User: The target is the alkaline proteinase inhibitor/outer membrane lipoprotein Omp19 domain-containing protein of Histidinibacterium lentulum. Both chains are numbered sequentially.
Target sequence: MAQPVAGAPPQGTAPAPASLQERLSGSRLDLREQGGDAEPMTMLLNADGTSQTSVAGLTLTARWQATGDQLCQTDVRFMGMPSDDPSPQCVRVAVSGDRITMTGPGSDGDPETMTGTITPL
Starting nanobody, the first template: QVQLQESGGGLVQAGGSLRLSCAASGTISSKYLRGWYRQAPGKERELVASILSDGTINYADSVKGRFTISRDNAKNTVYLQMNSLKPEDTAVYYCAVLNLDLRGMLAFKFYWGQGTQVTVSS

The predicted pose of the binder on its target:
């Protein structure tokens, strides 16, 4: 009984991530509002499930998880002030190469789109 | 919508004091940040002081001990008391409001005042 010989993937070609969670774990997102004036923001999505968002010298921390095409944050603290709402805050995500698009409600509840780049931490 | 008007800037000698005021009109959410940023020529706007709806206050290290942020909720106004002013405090000072509505976290949309000039001479 012969078994196939498994070879290593070619150098310079990594397997595609199996999930959004895997793609975003240990990444930095640099995001800007599409067509608008919102302040640019940087999200750090740590492999241990914690996140930090920086915008205009301010810091939001949370726990994060990605399921399907959604990125969700819970246990949100803004400059240390905890959220009153324990519900997950979720956005829809589309990734193409190193580019990312996020859609979901902005701080006032209106639909917003942010776009940017994914880089490794 | 929120509209902000700063006042209280001007020219002052080093070691002097100024008090900035920021009156707001319109609706601010029950969760918010109000604060002061400054921008010197050729530099990025930087956070100077902030006060959150729960009363939490933060200062930039460069102003701690010299500046005091406070608020008067009845007048919908935030103040920045600036003591022991130094030439490096020279900047346009902007007040800011950020509504921290729990309905979303994508675009953090600040409301900004038009700015008030503070010039500290040697």
């Amino acid at each position: 009984m012969a078994q196939p010989v498994a070879g290593a993937p070619p150098q310079g070609t990594a397997p595609a991530p199996a999930s959004l969670q895997e793609r975003l774990s240990g990444s930095r997102l640099d995001l800007r509002e599409q067509g608008g004036d919102a302040e640019p923001m940087t999200m750090l999505l740590n492999a241990d499930g914690t996140s930090q968002t920086s915008v205009a010298g301010l810091t939001l921390t949370a726990r994060w998880q990605a399921t399907g095409d959604q990125l969700c944050q819970t246990d949100v603290r803004f400059m240390g002030m905890p959220s009153d709402d324990p519900s997950p805050q979720c956005v829809r995500v589309a990734v193409s190469g190193d580019r990312i698009t996020m859609t979901g409600p902005g701080s006032d509840g209106d639909p917003e789109t942010m776009t940017g780049t994914i880089t490794p931490l | 919508q929120v509209q902000l008007q700063e006042s209280g800037g001007g020219l002052v000698q080093a070691g002097g004091s100024l008090r900035l005021s920021c009156a707001a009109s319109g609706t601010i959410s029950s969760k918010y940040l109000r604060g002061w940023y400054r921008q010197a020529p050729g530099k990025e706007r930087e956070l100077v002081a902030s006060i959150l709806s729960d009363g939490t206050i933060n200062y930039a290290d460069s102003v701690k001990g010299r500046f005091t942020i406070s608020r008067d909720n009845a007048k919908n106004t935030v103040y920045l008391q600036m003591n022991s002013l130094k030439p490096e405090d020279t900047a346009v000072y902007y007040c800011a409001v950020l509504n921290l509505d729990l309905r979303g976290m994508l675009a953090f949309k600040f409301y900004w005042g038009q700015g008030t000039q503070v010039t500290v001479s040697s």
The structures and binding outcomes discussed here are computed, not measured. The first variant puts histidine in place of Leu52 in CDR2 and leucine in place of Asp101 in CDR3. In the template, Leu52 lies against target Phe78, Met79 and Met81, while Asp101 only grazes target Ser107. In which direction do these edits push predicted binding?

Model: Sharply downward, by prediction, so the template stays as it is. His52 keeps only a marginal contact with target Phe78, although Leu101 now packs against target Ser107. Polar histidine is probably a poor stand-in for leucine beside such hydrophobic side chains, but the two edits are not separated.

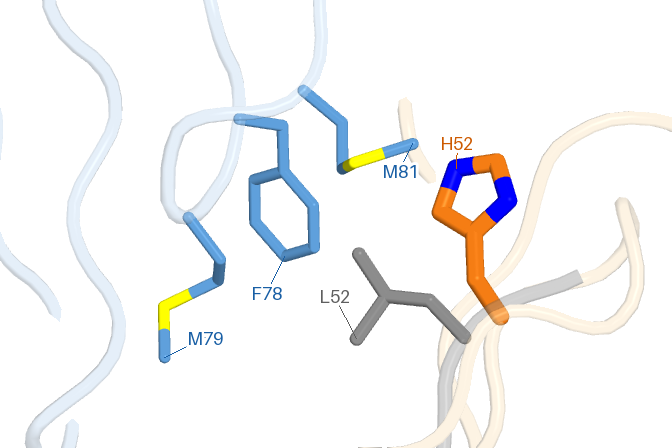
Histidine in place of Leu52 (old side chain gray, new one orange), near target Phe78, Met79 and Met81 (blue). Here and below, any dashes link polar atoms that lie close in one sampled model; the discussion ignores those that don't recur across predictions.

User: The next variant has isoleucine in place of Leu52, plus two CDR3 edits: tyrosine in place of Phe108 and serine in place of Phe110. Phe108 packs on target Met41, Val55 and Phe78; Phe110 packs on target Glu39, Ala56 and Leu58. How would you classify it: affinity-enhancing, affinity-reducing or neutral?

Model: Affinity-reducing, and the predicted loss is large. The template is unchanged. None of the three new side chains is placed reliably in the model, so their contacts can't be read. Losing the big hydrophobic ring at 110 may contribute, since serine is small and polar, but nothing isolates that edit.

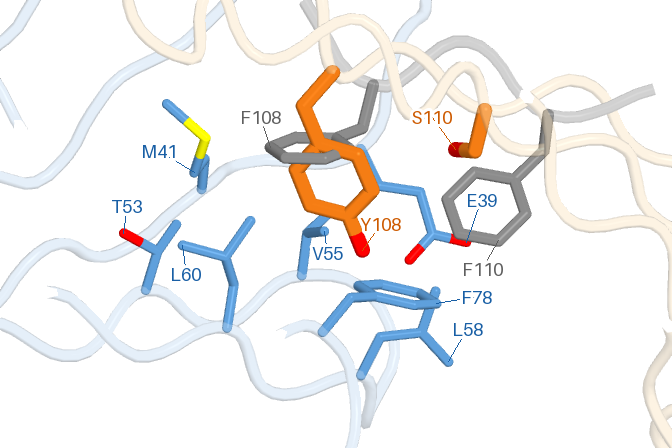
Tyrosine in place of Phe108 and serine in place of Phe110, near target Glu39, Met41, Thr53, Val55, Leu58, Leu60 and Phe78.

User: Say we engineer proline in place of Leu52, glutamate in place of Leu102 and lysine in place of Arg103. In CDR3, Leu102 just brushes target Gln89, while the Arg103 side chain hydrogen-bonds to the backbone of target Asp108 and packs on Asp108 and Gly109. Gain, loss or no real change?

Model: A predicted loss, so the template stands. Pro52 keeps target Met81 but gives up Phe78 and Met79. Glu102 finds no steady partner, and Lys103 merely grazes target Gln89. The contacts lost at 52 and 103 are a likely reason, though their shares can't be divided.

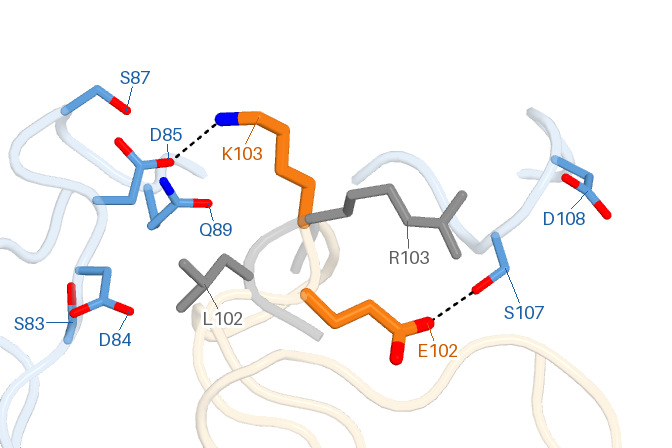
Lysine in place of Arg103 and glutamate in place of Leu102, near target Ser83, Asp84, Asp85, Ser87, Gln89, Ser107 and Asp108.

User: Now valine in place of Ser53 in CDR2, with glycine in place of Asn99 and phenylalanine in place of Leu100 in CDR3. Ser53 grazes target Met81, Asn99 touches nothing steadily, and Leu100 packs on target Phe78. Would predicted binding suffer?

Model: Yes, it would suffer, and the template is kept. Val53 does pack on target Met81, and the binder's Tyr32 picks up target Phe78 and Met81. But Phe100 loses its hold on Phe78, Gly99 adds nothing, and the binder's Lys31 loses its salt bridge with target Asp84. That lost charge pairing may outweigh the new hydrophobic contacts.

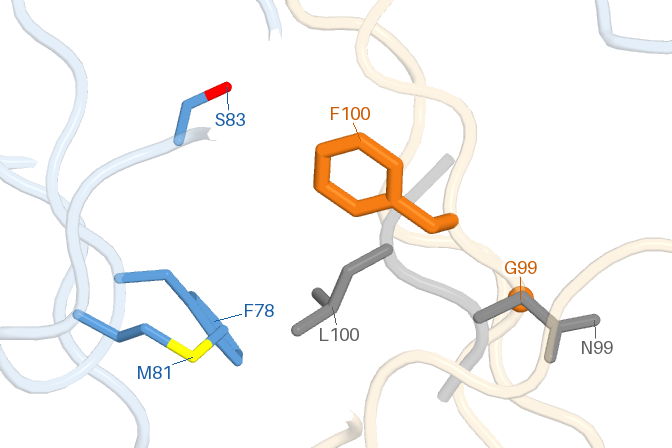
Phenylalanine in place of Leu100 and glycine in place of Asn99, near target Phe78, Met81 and Ser83.

User: Take arginine in place of Lys31 in CDR1, tyrosine in place of Leu52 and serine in place of Leu102. Lys31 forms a salt bridge with target Asp84 and also packs on Met81. Does this variant gain or lose affinity for the target?

Model: It loses affinity, by a wide margin in the predictions, and the template remains. Arg31 keeps the salt bridge but not target Met81. Tyr52 keeps target Phe78 and Met81 but drops Met79. Ser102 even gains a hydrogen bond to target Asp85. These contacts don't explain so large a drop.

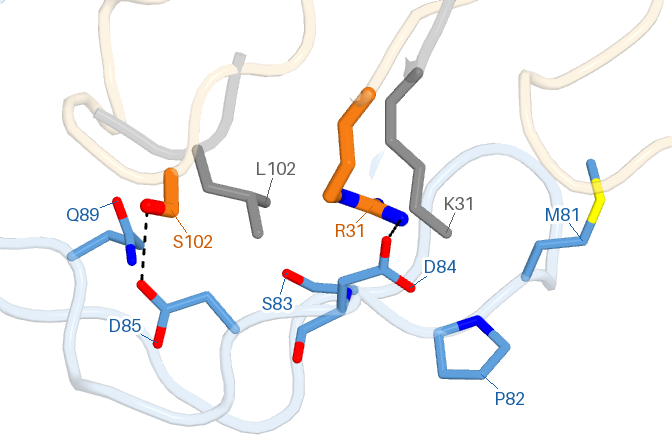
Serine in place of Leu102 and arginine in place of Lys31, near target Met81, Pro82, Ser83, Asp84, Asp85 and Gln89.

User: Could tyrosine in place of Leu33 in CDR1, valine in place of Leu100 and tryptophan in place of Leu106 in CDR3 give a tighter hold? Leu33 packs on target Leu58 and Phe78. Leu106 is buried among target Val91, Met102, Thr103, Gly104, Glu112 and Met114, with a backbone-to-backbone hydrogen bond to target Pro105.

Model: No, a looser hold is predicted, so the template stays. Tyr33 and Val100 keep their predecessors' contacts. Trp106 loses target Thr103 and the backbone bond to Pro105, and the binder's Tyr37 lets go of target Ala56. Tryptophan's extra bulk may be hard to accommodate at 106.

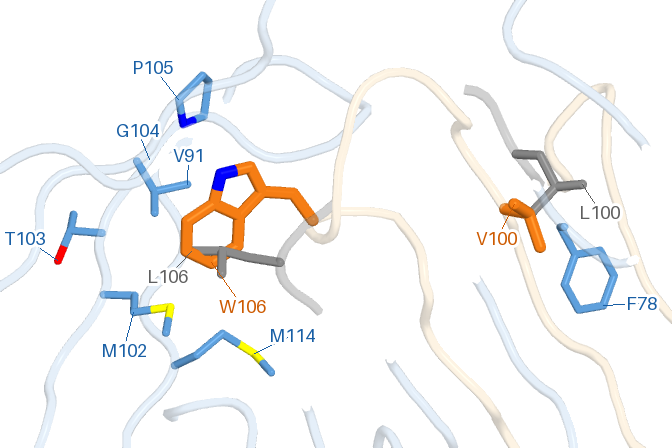
Tryptophan in place of Leu106 and valine in place of Leu100, near target Phe78, Val91, Met102, Thr103, Gly104, Pro105 and Met114.

User: Next, all in CDR3: glutamine in place of Leu102, valine in place of Lys109 and arginine in place of Phe110. Lys109 forms salt bridges with target Glu33 and Glu112 and packs on Ala38. Which way does predicted binding go?

Model: Far downward; the template holds. Val109 only brushes target Ser107, Arg110 only brushes target Val55, and Gln102 still grazes Gln89. Uncharged valine cannot pair with the two glutamates, a likely contributor, though the edit at 110 also strips away contacts.

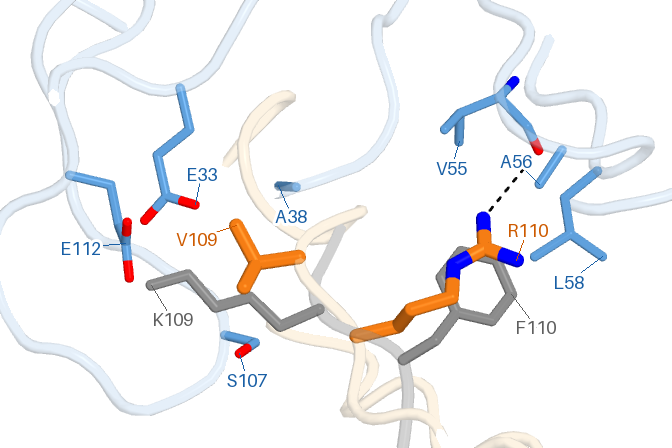
Arginine in place of Phe110 and valine in place of Lys109, near target Glu33, Ala38, Val55, Ala56, Leu58, Ser107 and Glu112.

User: Classify this one: asparagine in place of Asp54 in CDR2, aspartate in place of Asn99, and leucine in place of Ala107 in CDR3. Asp54 packs on target Met81, Ala107 on target Glu112.

Model: Strongly affinity-reducing, by prediction, and the template is unchanged. Asn54 keeps target Met81, and Asp99 grazes target Ser107. Leu107 adds target Gly104 and Met114, yet the neighboring Leu106 loses Thr103 and Met114. The larger side chain at 107 may be crowding Leu106.

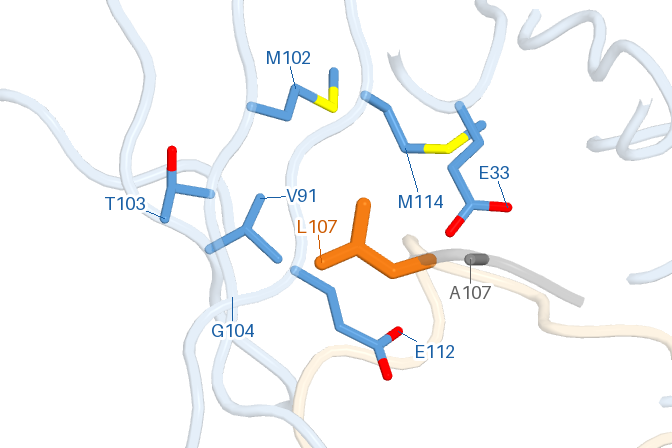
Leucine in place of Ala107, near target Glu33, Val91, Met102, Thr103, Gly104, Glu112 and Met114.

User: Say we engineer phenylalanine in place of Leu52 and threonine in place of Ser53, both in CDR2. Gain, loss or no real change?

Model: No real change is predicted, so the template is retained without these edits. Phe52 still packs on target Phe78 and Met81 but leaves Met79, and Thr53 has no steady contact. Asp54 loses target Met81, while the binder's Trp112 gains a hydrogen bond to target Glu39. Swapping one large hydrophobic side chain for another plausibly costs little here.

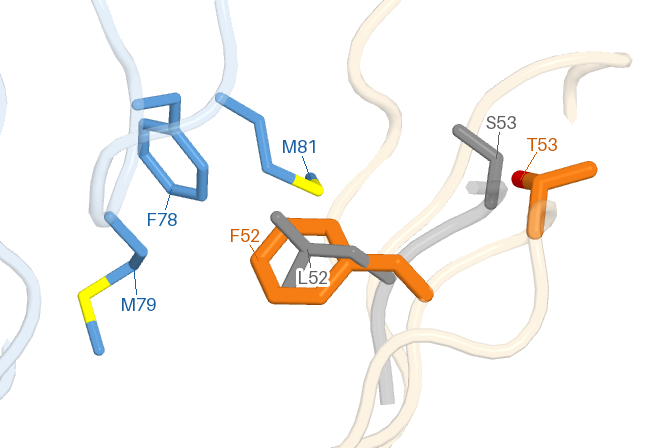
Phenylalanine in place of Leu52 and threonine in place of Ser53, near target Phe78, Met79 and Met81.

User: If tryptophan replaced Asp54 and arginine replaced Leu102, would predicted binding suffer? The template's Asp54 packs on target Met81, and Leu102 grazes Gln89.

Model: Yes, it would suffer, and the template stays. Trp54 finds no steady contact, and Arg102 only skims target Pro105, Gly106 and Ser107. Leu52 also loses target Met79 and Met81, perhaps because bulky tryptophan disturbs its surroundings.

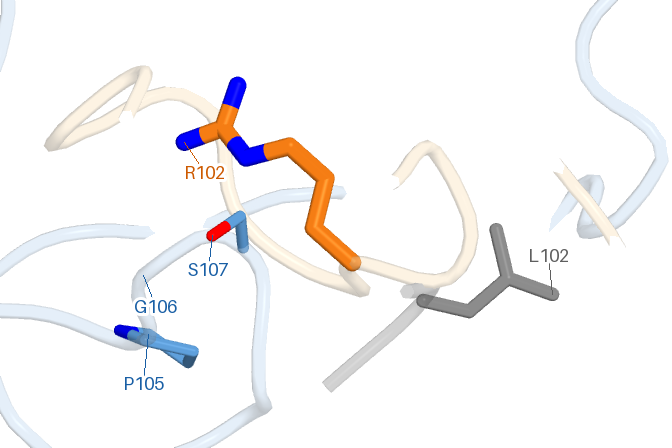
Arginine in place of Leu102, near target Pro105, Gly106 and Ser107.

User: Now phenylalanine in place of Leu33, which packs on target Leu58 and Phe78, and leucine in place of Phe108, which packs on target Met41, Val55 and Phe78. Does affinity rise or fall?

Model: It gains affinity, by prediction, and both edits enter the template. Phe33 keeps both target contacts, while Leu108 keeps only Val55. Elsewhere, the binder's Arg45 forms a salt bridge with target Glu39, and Phe110 adds target Val55. The new charge pairing may help, but the edits' separate effects are unknown.

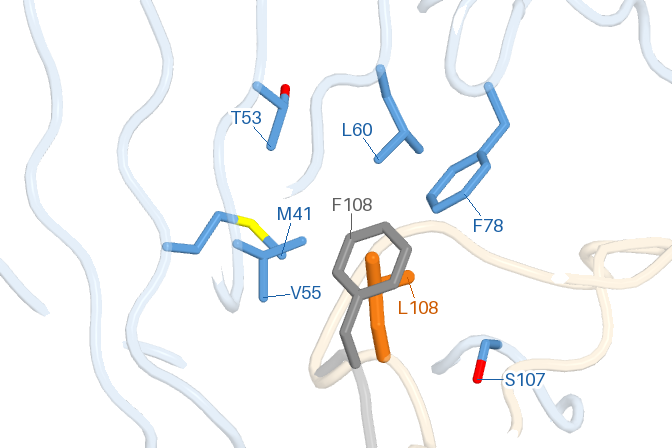
Leucine in place of Phe108, near target Met41, Thr53, Val55, Leu60, Phe78 and Ser107.

User: On that new template, could tyrosine in place of Leu98, valine in place of Leu106 and threonine in place of Ala107 tighten the hold? Leu98 packs on target Phe78. Leu106 keeps its hydrophobic pocket, with backbone bonds to target Pro105 and Ser107, and Ala107 packs on Glu112.

Model: No, a much looser hold is predicted, and the template stays. Tyr98 keeps target Phe78, and Thr107 gains a hydrogen bond to Glu112. Val106, however, loses target Met102, Thr103 and both backbone bonds. Valine is smaller than leucine and probably fills this site less well.

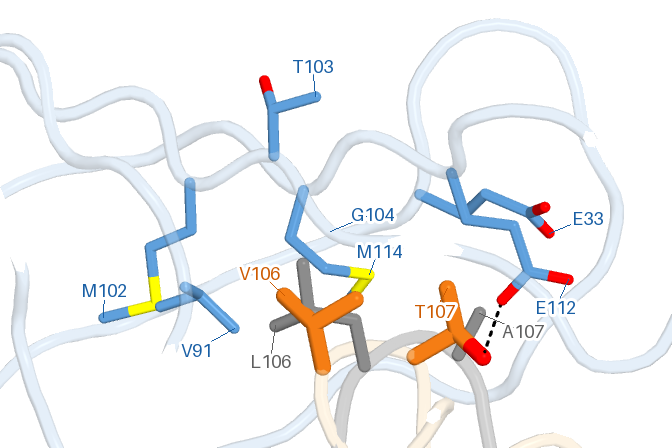
Valine in place of Leu106 and threonine in place of Ala107, near target Glu33, Val91, Met102, Thr103, Gly104, Glu112 and Met114.

User: Next come asparagine in place of Asp54, serine in place of Gly104 and proline in place of Met105. Asp54 packs on target Met81. In CDR3, Gly104 shares a backbone-to-backbone hydrogen bond with target Gly106; Met105 has one with target Pro105 and packs on Val76 and Gln89. Which direction?

Model: Far downward in the predictions, leaving the template alone. Asn54 keeps target Met81, and the Ser104 side chain hydrogen-bonds to the backbone of target Pro105. The binder's new Pro105 packs on target Gln73 and Val91 but loses its backbone bond. Proline's rigidity may be ill suited here, though the edits came together.

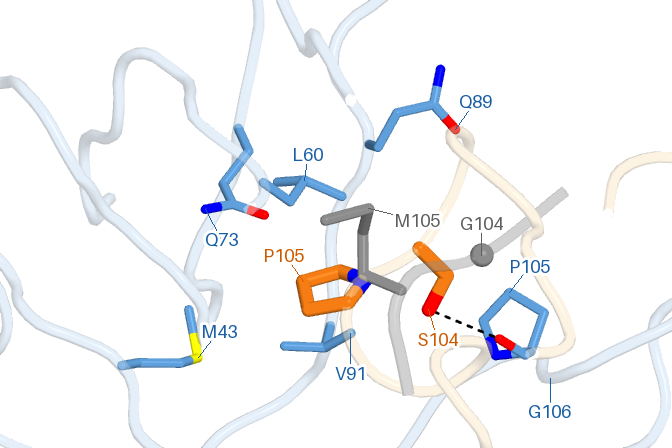
Proline in place of Met105 and serine in place of Gly104, near target Met43, Leu60, Gln73, Gln89, Val91, Pro105 and Gly106.

User: How would you classify tryptophan in place of Phe33, phenylalanine in place of Leu52 and serine in place of Gly104? Phe33 packs on target Leu58 and Phe78, Leu52 on target Phe78 and Met81, and Gly104 has its backbone bond to target Gly106.

Model: Affinity-enhancing, by prediction; all three edits join the template. Trp33 keeps both contacts, Phe52 keeps target Phe78, and the Ser104 side chain hydrogen-bonds to the backbone of target Pro105. The binder also shifts: Met105 gains target Met43 and Leu71, and Leu102 gains Val76, while Lys31 loses some packing. Those added hydrophobic contacts may explain the gain.

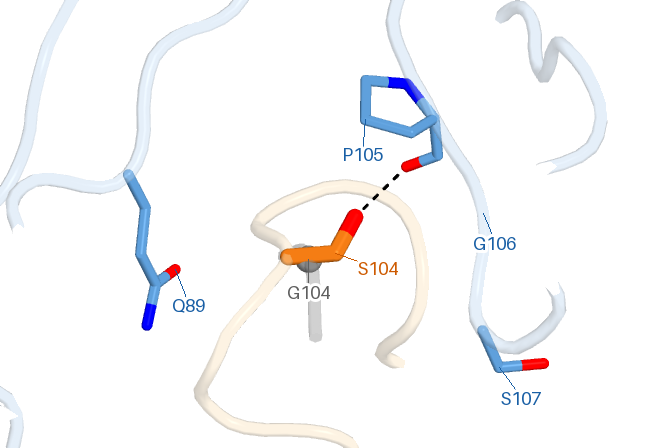
Serine in place of Gly104, near target Gln89, Pro105, Gly106 and Ser107.

User: With that template, take lysine in place of Leu102, proline in place of Leu106 and phenylalanine in place of Tyr111, all in CDR3. Leu102 packs on target Val76 and Ser83, with a backbone bond to Gln89; Leu106 fills its usual pocket; Tyr111 packs on target Asp37 and Ala38. Gain, loss or no real change?

Model: A large predicted loss, so the template is kept. Lys102 packs on target Asp85 and retains the backbone bond. Pro106 loses target Thr103, Gly104 and Glu112, Phe111 touches nothing steadily, and Met105 loses Met43 and Cys72 as the binder shifts. Rigid proline probably suits position 106 poorly.

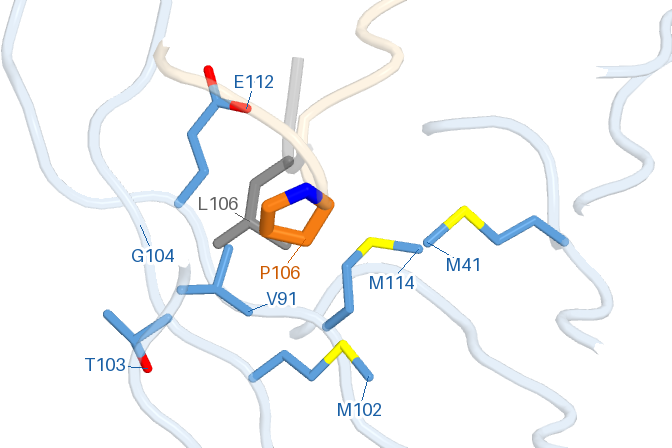
Proline in place of Leu106, near target Met41, Val91, Met102, Thr103, Gly104, Glu112 and Met114.

User: Which design is the overall best?

Model: The current template, predicted to bind better than the starting nanobody. It carries Trp33, Phe52, Ser104 and Leu108.
Best design: QVQLQESGGGLVQAGGSLRLSCAASGTISSKYWRGWYRQAPGKERELVASIFSDGTINYADSVKGRFTISRDNAKNTVYLQMNSLKPEDTAVYYCAVLNLDLRSMLALKFYWGQGTQVTVSS

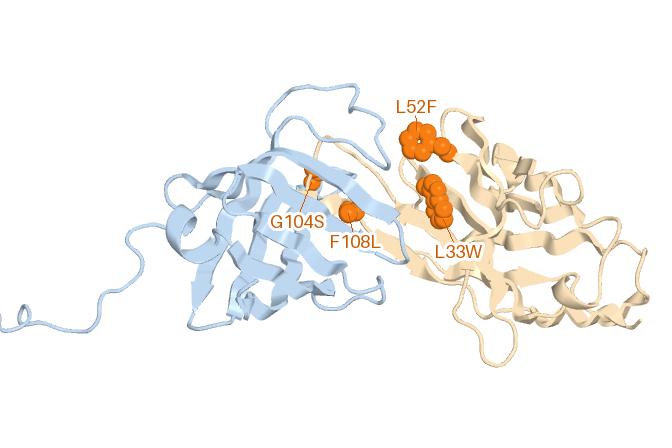
The whole complex, target pale blue and binder pale orange, with the side chains that differ from the start as orange spheres.

User: So what does this target want from a binder?

Model: The predictions favor a hydrophobic CDR3 core. Leu106 sits among target Val91, Met102 and Met114, and the variants with tryptophan, valine or proline there all fall. Met105 reaches target Met43 and Leu71, and proline there accompanies a large loss. Keep 107 small: leucine and threonine both appear in losing variants.

Around target Phe78 and Leu58, large hydrophobic side chains are favored: an aromatic at 33, phenylalanine or leucine at 52, leucine at 98 and 100, and phenylalanine at 110. Leucine at 108 and serine at 104 each arrive with a gain, but never alone.

Target acids call for positive charge: Lys109 for Glu33 and Glu112, Lys31 for Asp84. Avoid an uncharged side chain at 109. Leave Leu102 alone too, since every polar or charged replacement tried there sits in a losing variant. Most edits came in groups, so these are leanings, not proven rules.